# Minibinder designs against EutM

The target was the ethanolamine utilization protein EutM from Planctomycetia.

Target sequence: MNQALGLVETKGLLALIEATDAMAKAANVEITKRIDIGGAFCTTVVTGDVGSVRAAVEAGAAAAAQVGELVGSHVIARPSEGLVEAFINK

Starting binder sequence: SNEKLERLFIIKLEAAPEDLSDEELKELMREVREIAKENPDDEDVKDFAKSLIVIFSYKLAARNS

Predicted starting complex, target first:
């Protein structure tokens, strides 16, 4: 199954919690993974159909920016199976 | 396109280990910059590359304080 992937990355856990809540409320997406890359940089990964993922990422980015420090947000609409494996099925 | 965007996603995962050396981080930064340079019309690629450079720069600065 081809699902879209979305990321919202913040500096600080508070901003990430708010972003994740907004993502879950904005659209029918699954929160699949959290990536901590060092320092205070945290990322939430979501999956779902491309429209839902775009809506969730937009809402999550807005919430993060309002509360704290948004670093970036990104969507890939039709990831390869290899990319999905790297993010989801490990 | 999606291929280059996918590579940026993978680079983000490769940078997650805390034991990555400065040399490894600089190599990933160089690759990120090259990908952005090769795809000047792809706003998604350029935007993601910018985010990665910000993060990697912070990691390097913290180590050299």
């Amino acid at each position: 199954m081809n699902q879209a992937l979305g990321l919202v990355e913040t500096k600080g856990l508070l901003a990430l919690i708010e972003a994740t809540d907004a993502m879950a409320k904005a659209a029918n997406v699954e929160i699949t993974k959290r990536i901590d890359i060092g320092g205070a940089f945290c990322t939430t990964v979501v999956t779902g159909d491309v429209g839902s993922v775009r809506a969730a990422v937009e809402a999550g980015a807005a919430a993060a920016a309002q509360v704290g420090e948004l670093v970036g947000s990104h969507v890939i609409a039709r990831p390869s199976e290899g990319l999905v494996e790297a993010f989801i099925n490990k | 396109s999606n291929e280059k965007l996918e590579r940026l996603f993978i680079i983000k995962l490769e940078a997650a280990p805390e034991d990555l050396s400065d040399e490894e981080l600089k190599e990933l930064m160089r690759e990120v910059r090259e990908i952005a340079k090769e795809n000047p019309d792809d706003e998604d690629v350029k935007d993601f590359a910018k985010s990665l450079i910000v993060i990697f720069s912070y990691k390097l600065a913290a180590r050299n304080s």

What each sequence change did was inferred from a modelled complex, so both structures and outcomes were computed, not measured.

## Helix 1 near target I76, with replacements in helix 3

Design 1 introduced N2D+F9L, and the predicted effect was positive. Binder N2 had touched target I76 and hydrogen-bonded to the target backbone at R78. D2 kept both interactions, lay against target A77 and R78, and added a hydrogen bond to the A77 backbone. Binder F9 had reached target L7, I76, L83 and F87, whereas the smaller leucine retained only I76. Better anchoring at position 2 may have outweighed the lost packing, though neither replacement was tested alone. This design became the incumbent, the base for further changes.

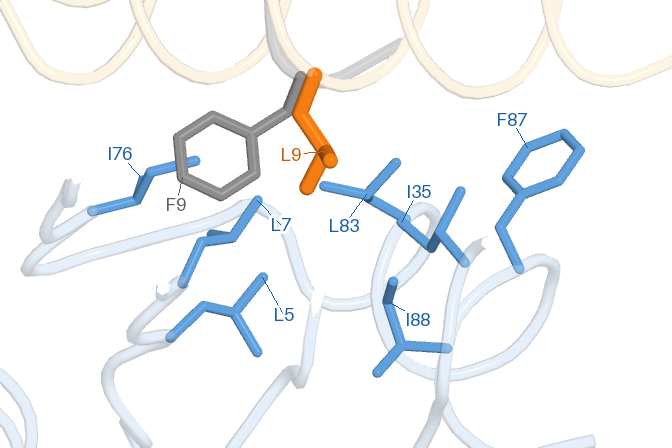
F9L among target L7, I76, L83 and F87, with the old side chain gray, the new one orange and target residues blue. In every panel, a dashed line is a polar contact in that particular model; the text goes by what most predictions agree on, which may be fewer bonds.

Design 2, L9H+F48Y, was predicted to be very harmful. In the incumbent, binder L9 rested on target I76, and binder F48, in helix 3, on target H74. The variant could not be placed reliably. A polar histidine may have suited the hydrophobic surroundings of position 9 poorly, but the added hydroxyl at 48 could also have contributed.

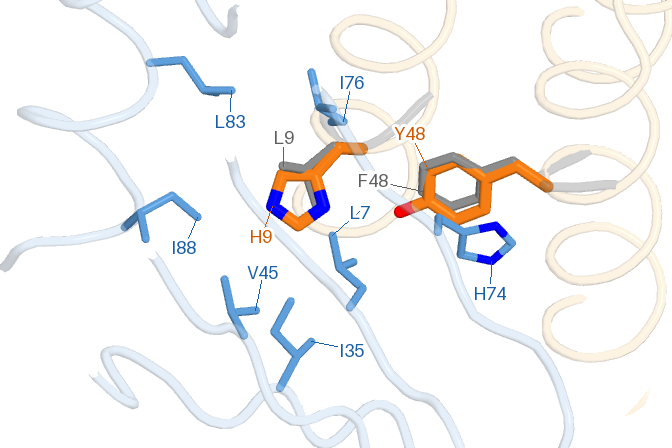
L9H+F48Y laid onto the earlier design's pose, near target L7, H74, I76 and L83.

L5K+Y58W, in design 3, was predicted to be harmless but brought no gain, so the incumbent stayed. Binder K5 preserved the leucine's contact with target I76 and added a hydrogen bond to the backbone of target V75. Binder W58 covered target G39 and F41, as the tyrosine had, and also reached G38. Extra contacts alone did not make a better design.

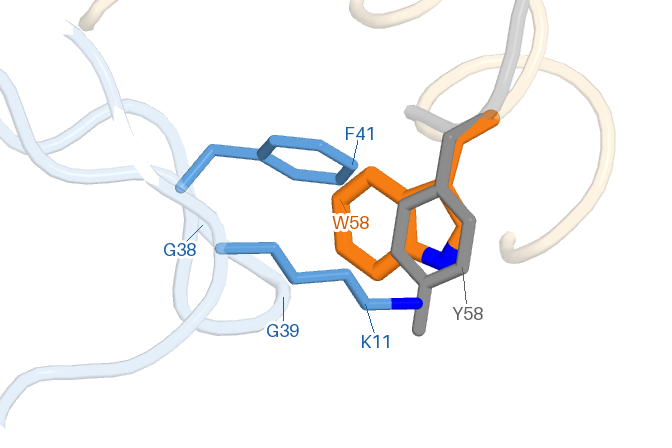
Y58W beside target G38, G39 and F41.

For design 4, A16L+F48I, the predicted effect was negative. Binder A16 had only grazed target D36 and I37, while binder F48 had leaned on target H74. No dependable pose emerged, leaving crowding by the leucine and loss of the aromatic ring as possible explanations.

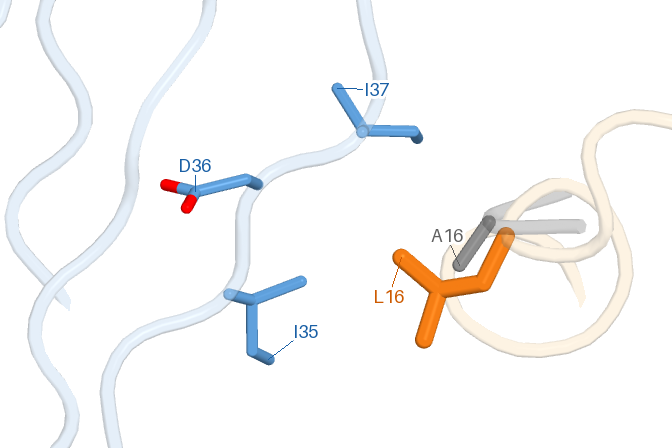
A16L next to target I35, D36 and I37.

Design 5 combined K12P+F48H and had a strongly negative predicted effect. Binder K12 had formed a salt bridge with target E9, hydrogen-bonded to target T43 and touched target I35. Proline cannot supply those polar interactions and tends to disrupt helices, while histidine made the binder's partner for target H74 smaller and more polar. Either could have mattered, but the new pose was too uncertain to tell.

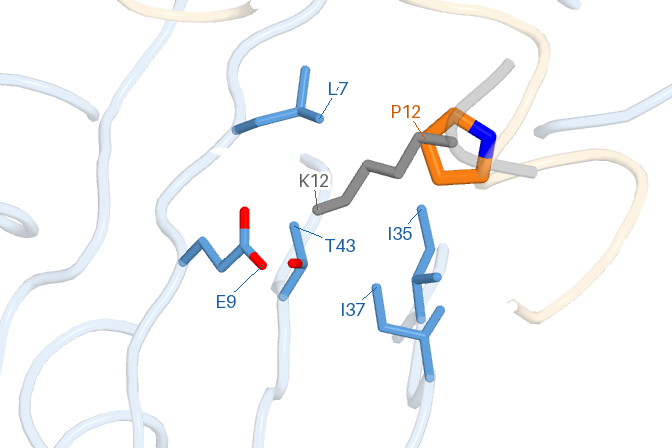
K12P superimposed on the earlier design's pose, with target E9, I35 and T43.

The replacements of design 6, L9V+F48L, were predicted to be harmful. Both kept hydrophobic character while shrinking the side chains that had met target I76 and H74. The binder had no reliable placement, so it remained an inference that these positions needed reach and shape as well as hydrophobicity.

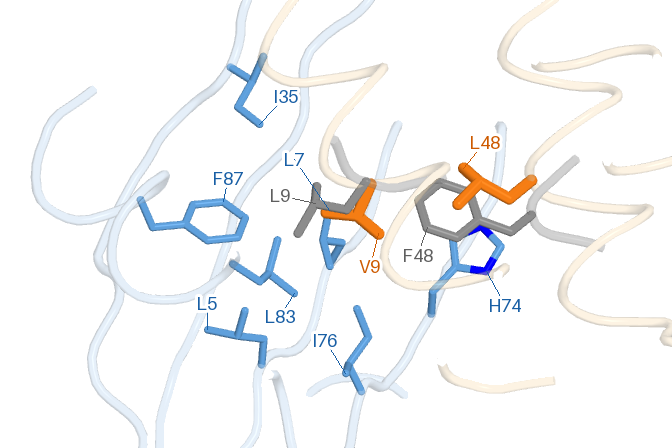
L9V+F48L with target L7, H74, I76 and F87.

## The target's S80 loop and neighbouring strands

Design 7 carried E6D+I55Y, with a negative predicted effect. Binder E6 had hydrogen-bonded to the side chain and backbone of target S80, and binder I55 had sat among target I37, F41 and V71. Aspartate might have held its charge at an awkward distance, or tyrosine might have been too bulky. The modelled complex was too uncertain to separate these ideas.

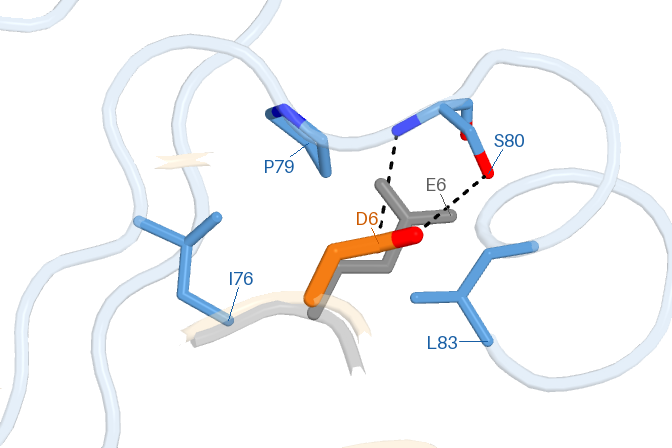
E6D beside target P79, S80 and L83.

In design 8, L5V+L13M was predicted to be harmful. Binder V5 still touched target I76, but binder M13 kept only target F87, where leucine had also reached I35. Elsewhere, binder K12 lost target I35, binder D2 lost its packing against target A77, and binder S51 lost its hydrogen bond to target H74. New contacts with target P79 and L7 apparently did not compensate.

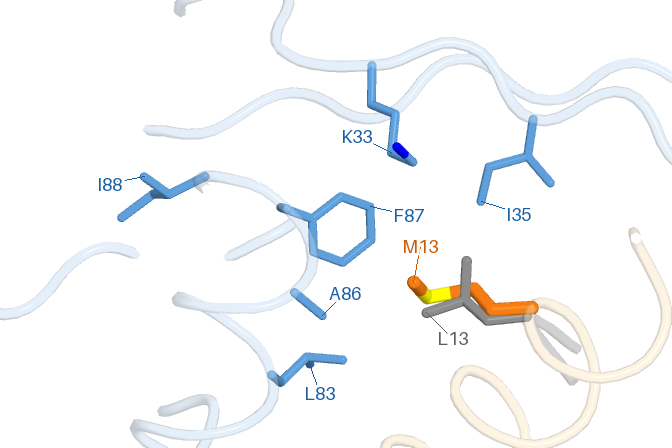
L13M among target K33, I35, A86 and F87.

Design 9 tested L9K+I55L, and the predicted effect was strongly negative. Lysine put a charge where binder L9 had met target I76, and leucine altered the branching of the side chain facing target I37, F41 and V71. The cost of burying a charge was a plausible cause, although there was no trustworthy pose to support it.

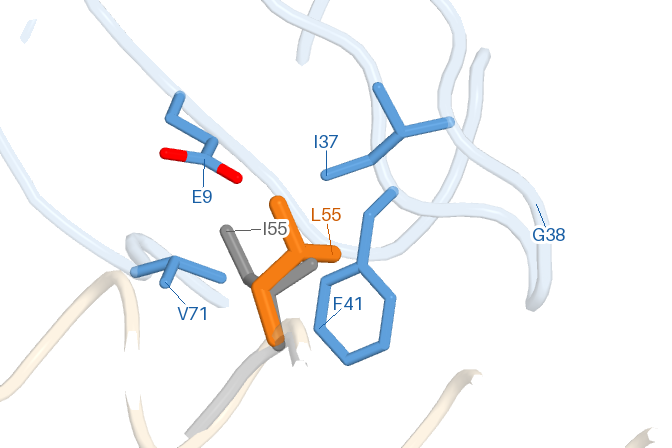
I55L laid onto the earlier design's pose, near target I37, F41 and V71.

K12F+F48R made up design 10 and was predicted to be very harmful. Phenylalanine could reproduce neither the salt bridge from binder K12 to target E9 nor its hydrogen bond to target T43. Arginine placed a flexible, charged group where a ring had met target H74. The binder's position was unresolved, and neither replacement could be singled out.

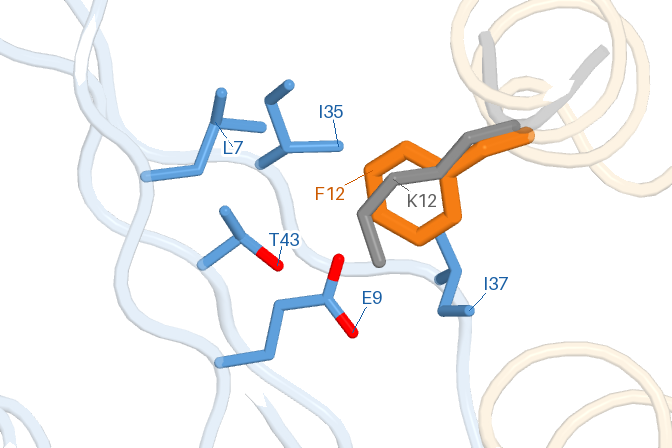
K12F facing target E9, I35, I37 and T43.

Design 11, E6S+Y58H, was predicted to be helpful and replaced design 1 as the incumbent. Binder S6 gave up the glutamate's hydrogen bond to the target S80 side chain, but kept the backbone bond and contact with target S80 and L83. Binder H58 stayed against target F41 while losing G39, and binder L9 gained target L7. A small, neutral residue may have let helix 1 settle better, but the contacts did not clearly explain the gain.

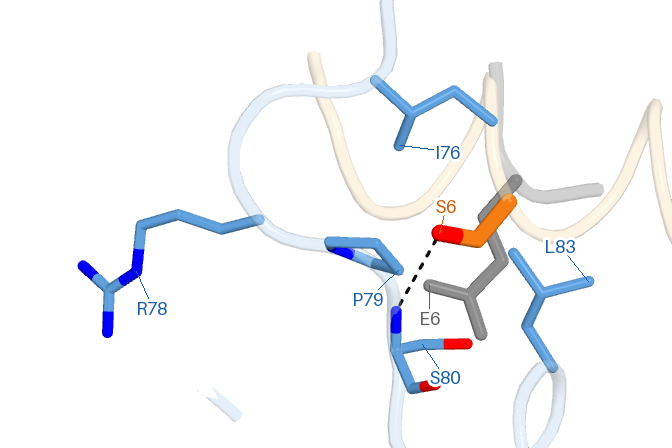
E6S near target P79, S80 and L83.

## Helix 1 against target I35 and F87

The predicted effect of L5I+L13I in design 12 was negative. Binder position 5 still met target I76. Binder L13 had spanned target K33, I35 and F87, but isoleucine reached only F87. Binder K12 shifted from target I35 to I37, and hydrogen bonds from binder D2 to target A77 and from binder S51 to target H74 disappeared. The resemblance to design 8 suggested that branching close to the backbone, shared by V5 and I5, might have disturbed the seating of helix 1.

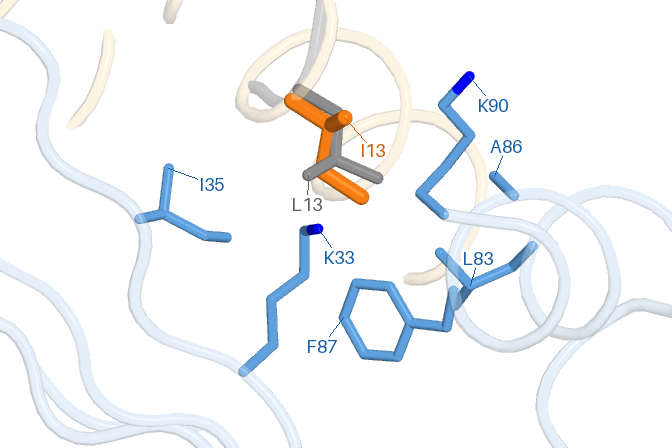
L13I with target K33, I35 and F87.

Design 13 used L9F+L13M; its predicted effect was neutral, and it was not kept. In the incumbent, binder L9 now touched target L7, I76, L83 and F87, and phenylalanine added I35 and V45. Binder M13 exchanged the leucine's contacts for one with target A86. A gain at one position may have offset a loss at the other.

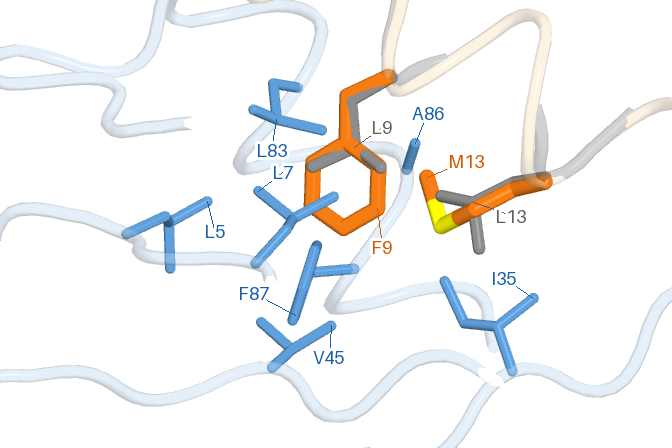
L9F+L13M among target L7, I35, V45, A86 and F87.

In design 14, K12Y+L13N was predicted to be harmless, without displacing the incumbent. Binder Y12 lost the salt bridge to target E9, but kept contact with target I35 and the hydrogen bond to target T43, and added target I37. Binder N13 left target I35, hydrogen-bonded to target K33 and still touched target F87. The salt bridge therefore seemed dispensable in this combination, perhaps because tyrosine offered both a packing surface and a hydroxyl.

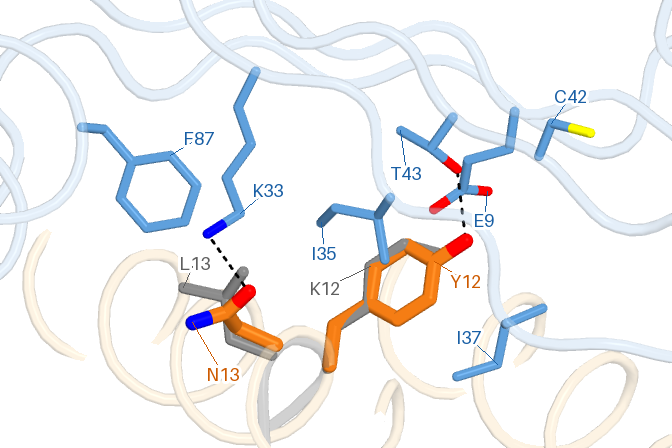
K12Y+L13N beside target E9, K33, I35, T43 and F87.

## Helix 3 against target F41, V71 and H74

L5R+I55L gave design 15 a negative predicted effect. Binder R5 kept target I76 and bonded to the backbone of target V75, much as lysine had in design 3. Binder L55 held target F41 but lost I37 and V71, although binder F56 picked up I37. Hydrogen bonds from binder S51 to target E9 and from binder D2 to target A77 also went. Poorer packing at position 55 was a likely contributor, but was not isolated.

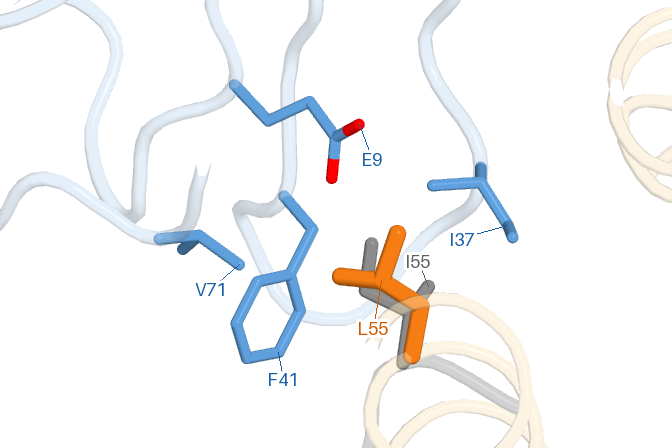
I55L near target E9, I37, F41 and V71.

Design 16 brought in V54Y+I55M, was predicted to be helpful and became the incumbent. Binder V54 had made no consistent contact, whereas tyrosine lay against target F41 and V71 and hydrogen-bonded to target E69. Binder M55 preserved the isoleucine's contacts with target I37, F41 and V71, and binder F56 gained I37. Together, the long aromatic side chain and flexible methionine appeared to cover more of this hydrophobic patch and reach its polar edge.

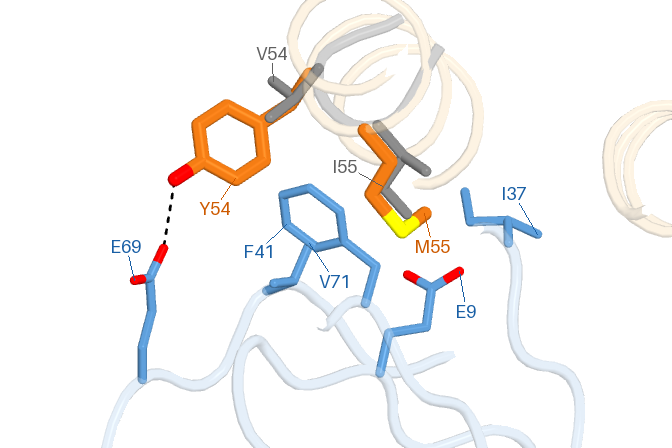
V54Y+I55M with target I37, F41, E69 and V71.

For design 17, D47S+R63Q, the predicted effect was strongly positive, and both replacements were kept. Binder position 47 only brushed target H74 before and after, and position 63 had no lasting target contact in either form. The contacts did not explain the result. Each replacement removed a charge, so an electrostatic effect or a change within the binder was conceivable.

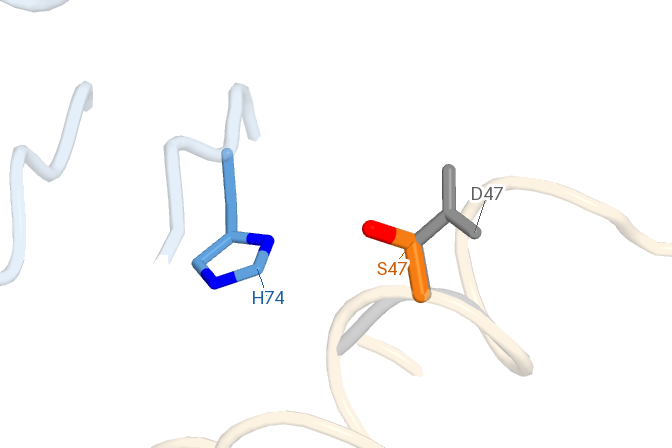
D47S beside target H74.

## The whole interface

Design 17 was the best overall, with a large predicted improvement over the start. It carried N2D+E6S+F9L+D47S+V54Y+I55M+Y58H+R63Q.

Final binder sequence: SDEKLSRLLIIKLEAAPEDLSDEELKELMREVREIAKENPDDEDVKSFAKSLIYMFSHKLAAQNS

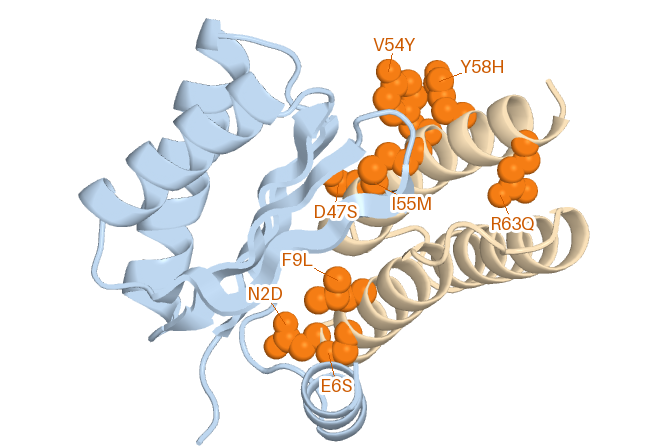
The final complex, with the target pale blue, the binder pale orange and side chains that differ from the start as orange spheres.

In binder helix 1, the predictions favored D2 and a small, polar S6 for hydrogen bonds to the backbone of the target's A77–S80 loop. They favored leucines at binder positions 5, 9 and 13, which joined I10 in covering target L7, I35, I76, L83 and F87. At binder position 12, the tolerated residues, lysine and tyrosine (the latter paired with N13), both touched target I35 and hydrogen-bonded to target T43.

In helix 3, the favored binder had F48 against target L7 and H74, S51 bonded to target E9 and H74, and K59 bonded to the backbone of target I37. Binder Y54, M55, F56 and H58 supplied rings and a flexible hydrophobic chain over target I37, F41 and V71, with Y54 also reaching target E69. The neutral binder pair S47 and Q63 was favored for reasons that remained unclear.

The predictions disfavored designs with a polar, charged or smaller residue in place of binder L9, proline or phenylalanine at 12, valine or isoleucine at 5, leucine or tyrosine at 55, or any tested replacement of F48. Because every replacement came with a partner, these cautions rested on pairs and did not establish the effect of any one residue.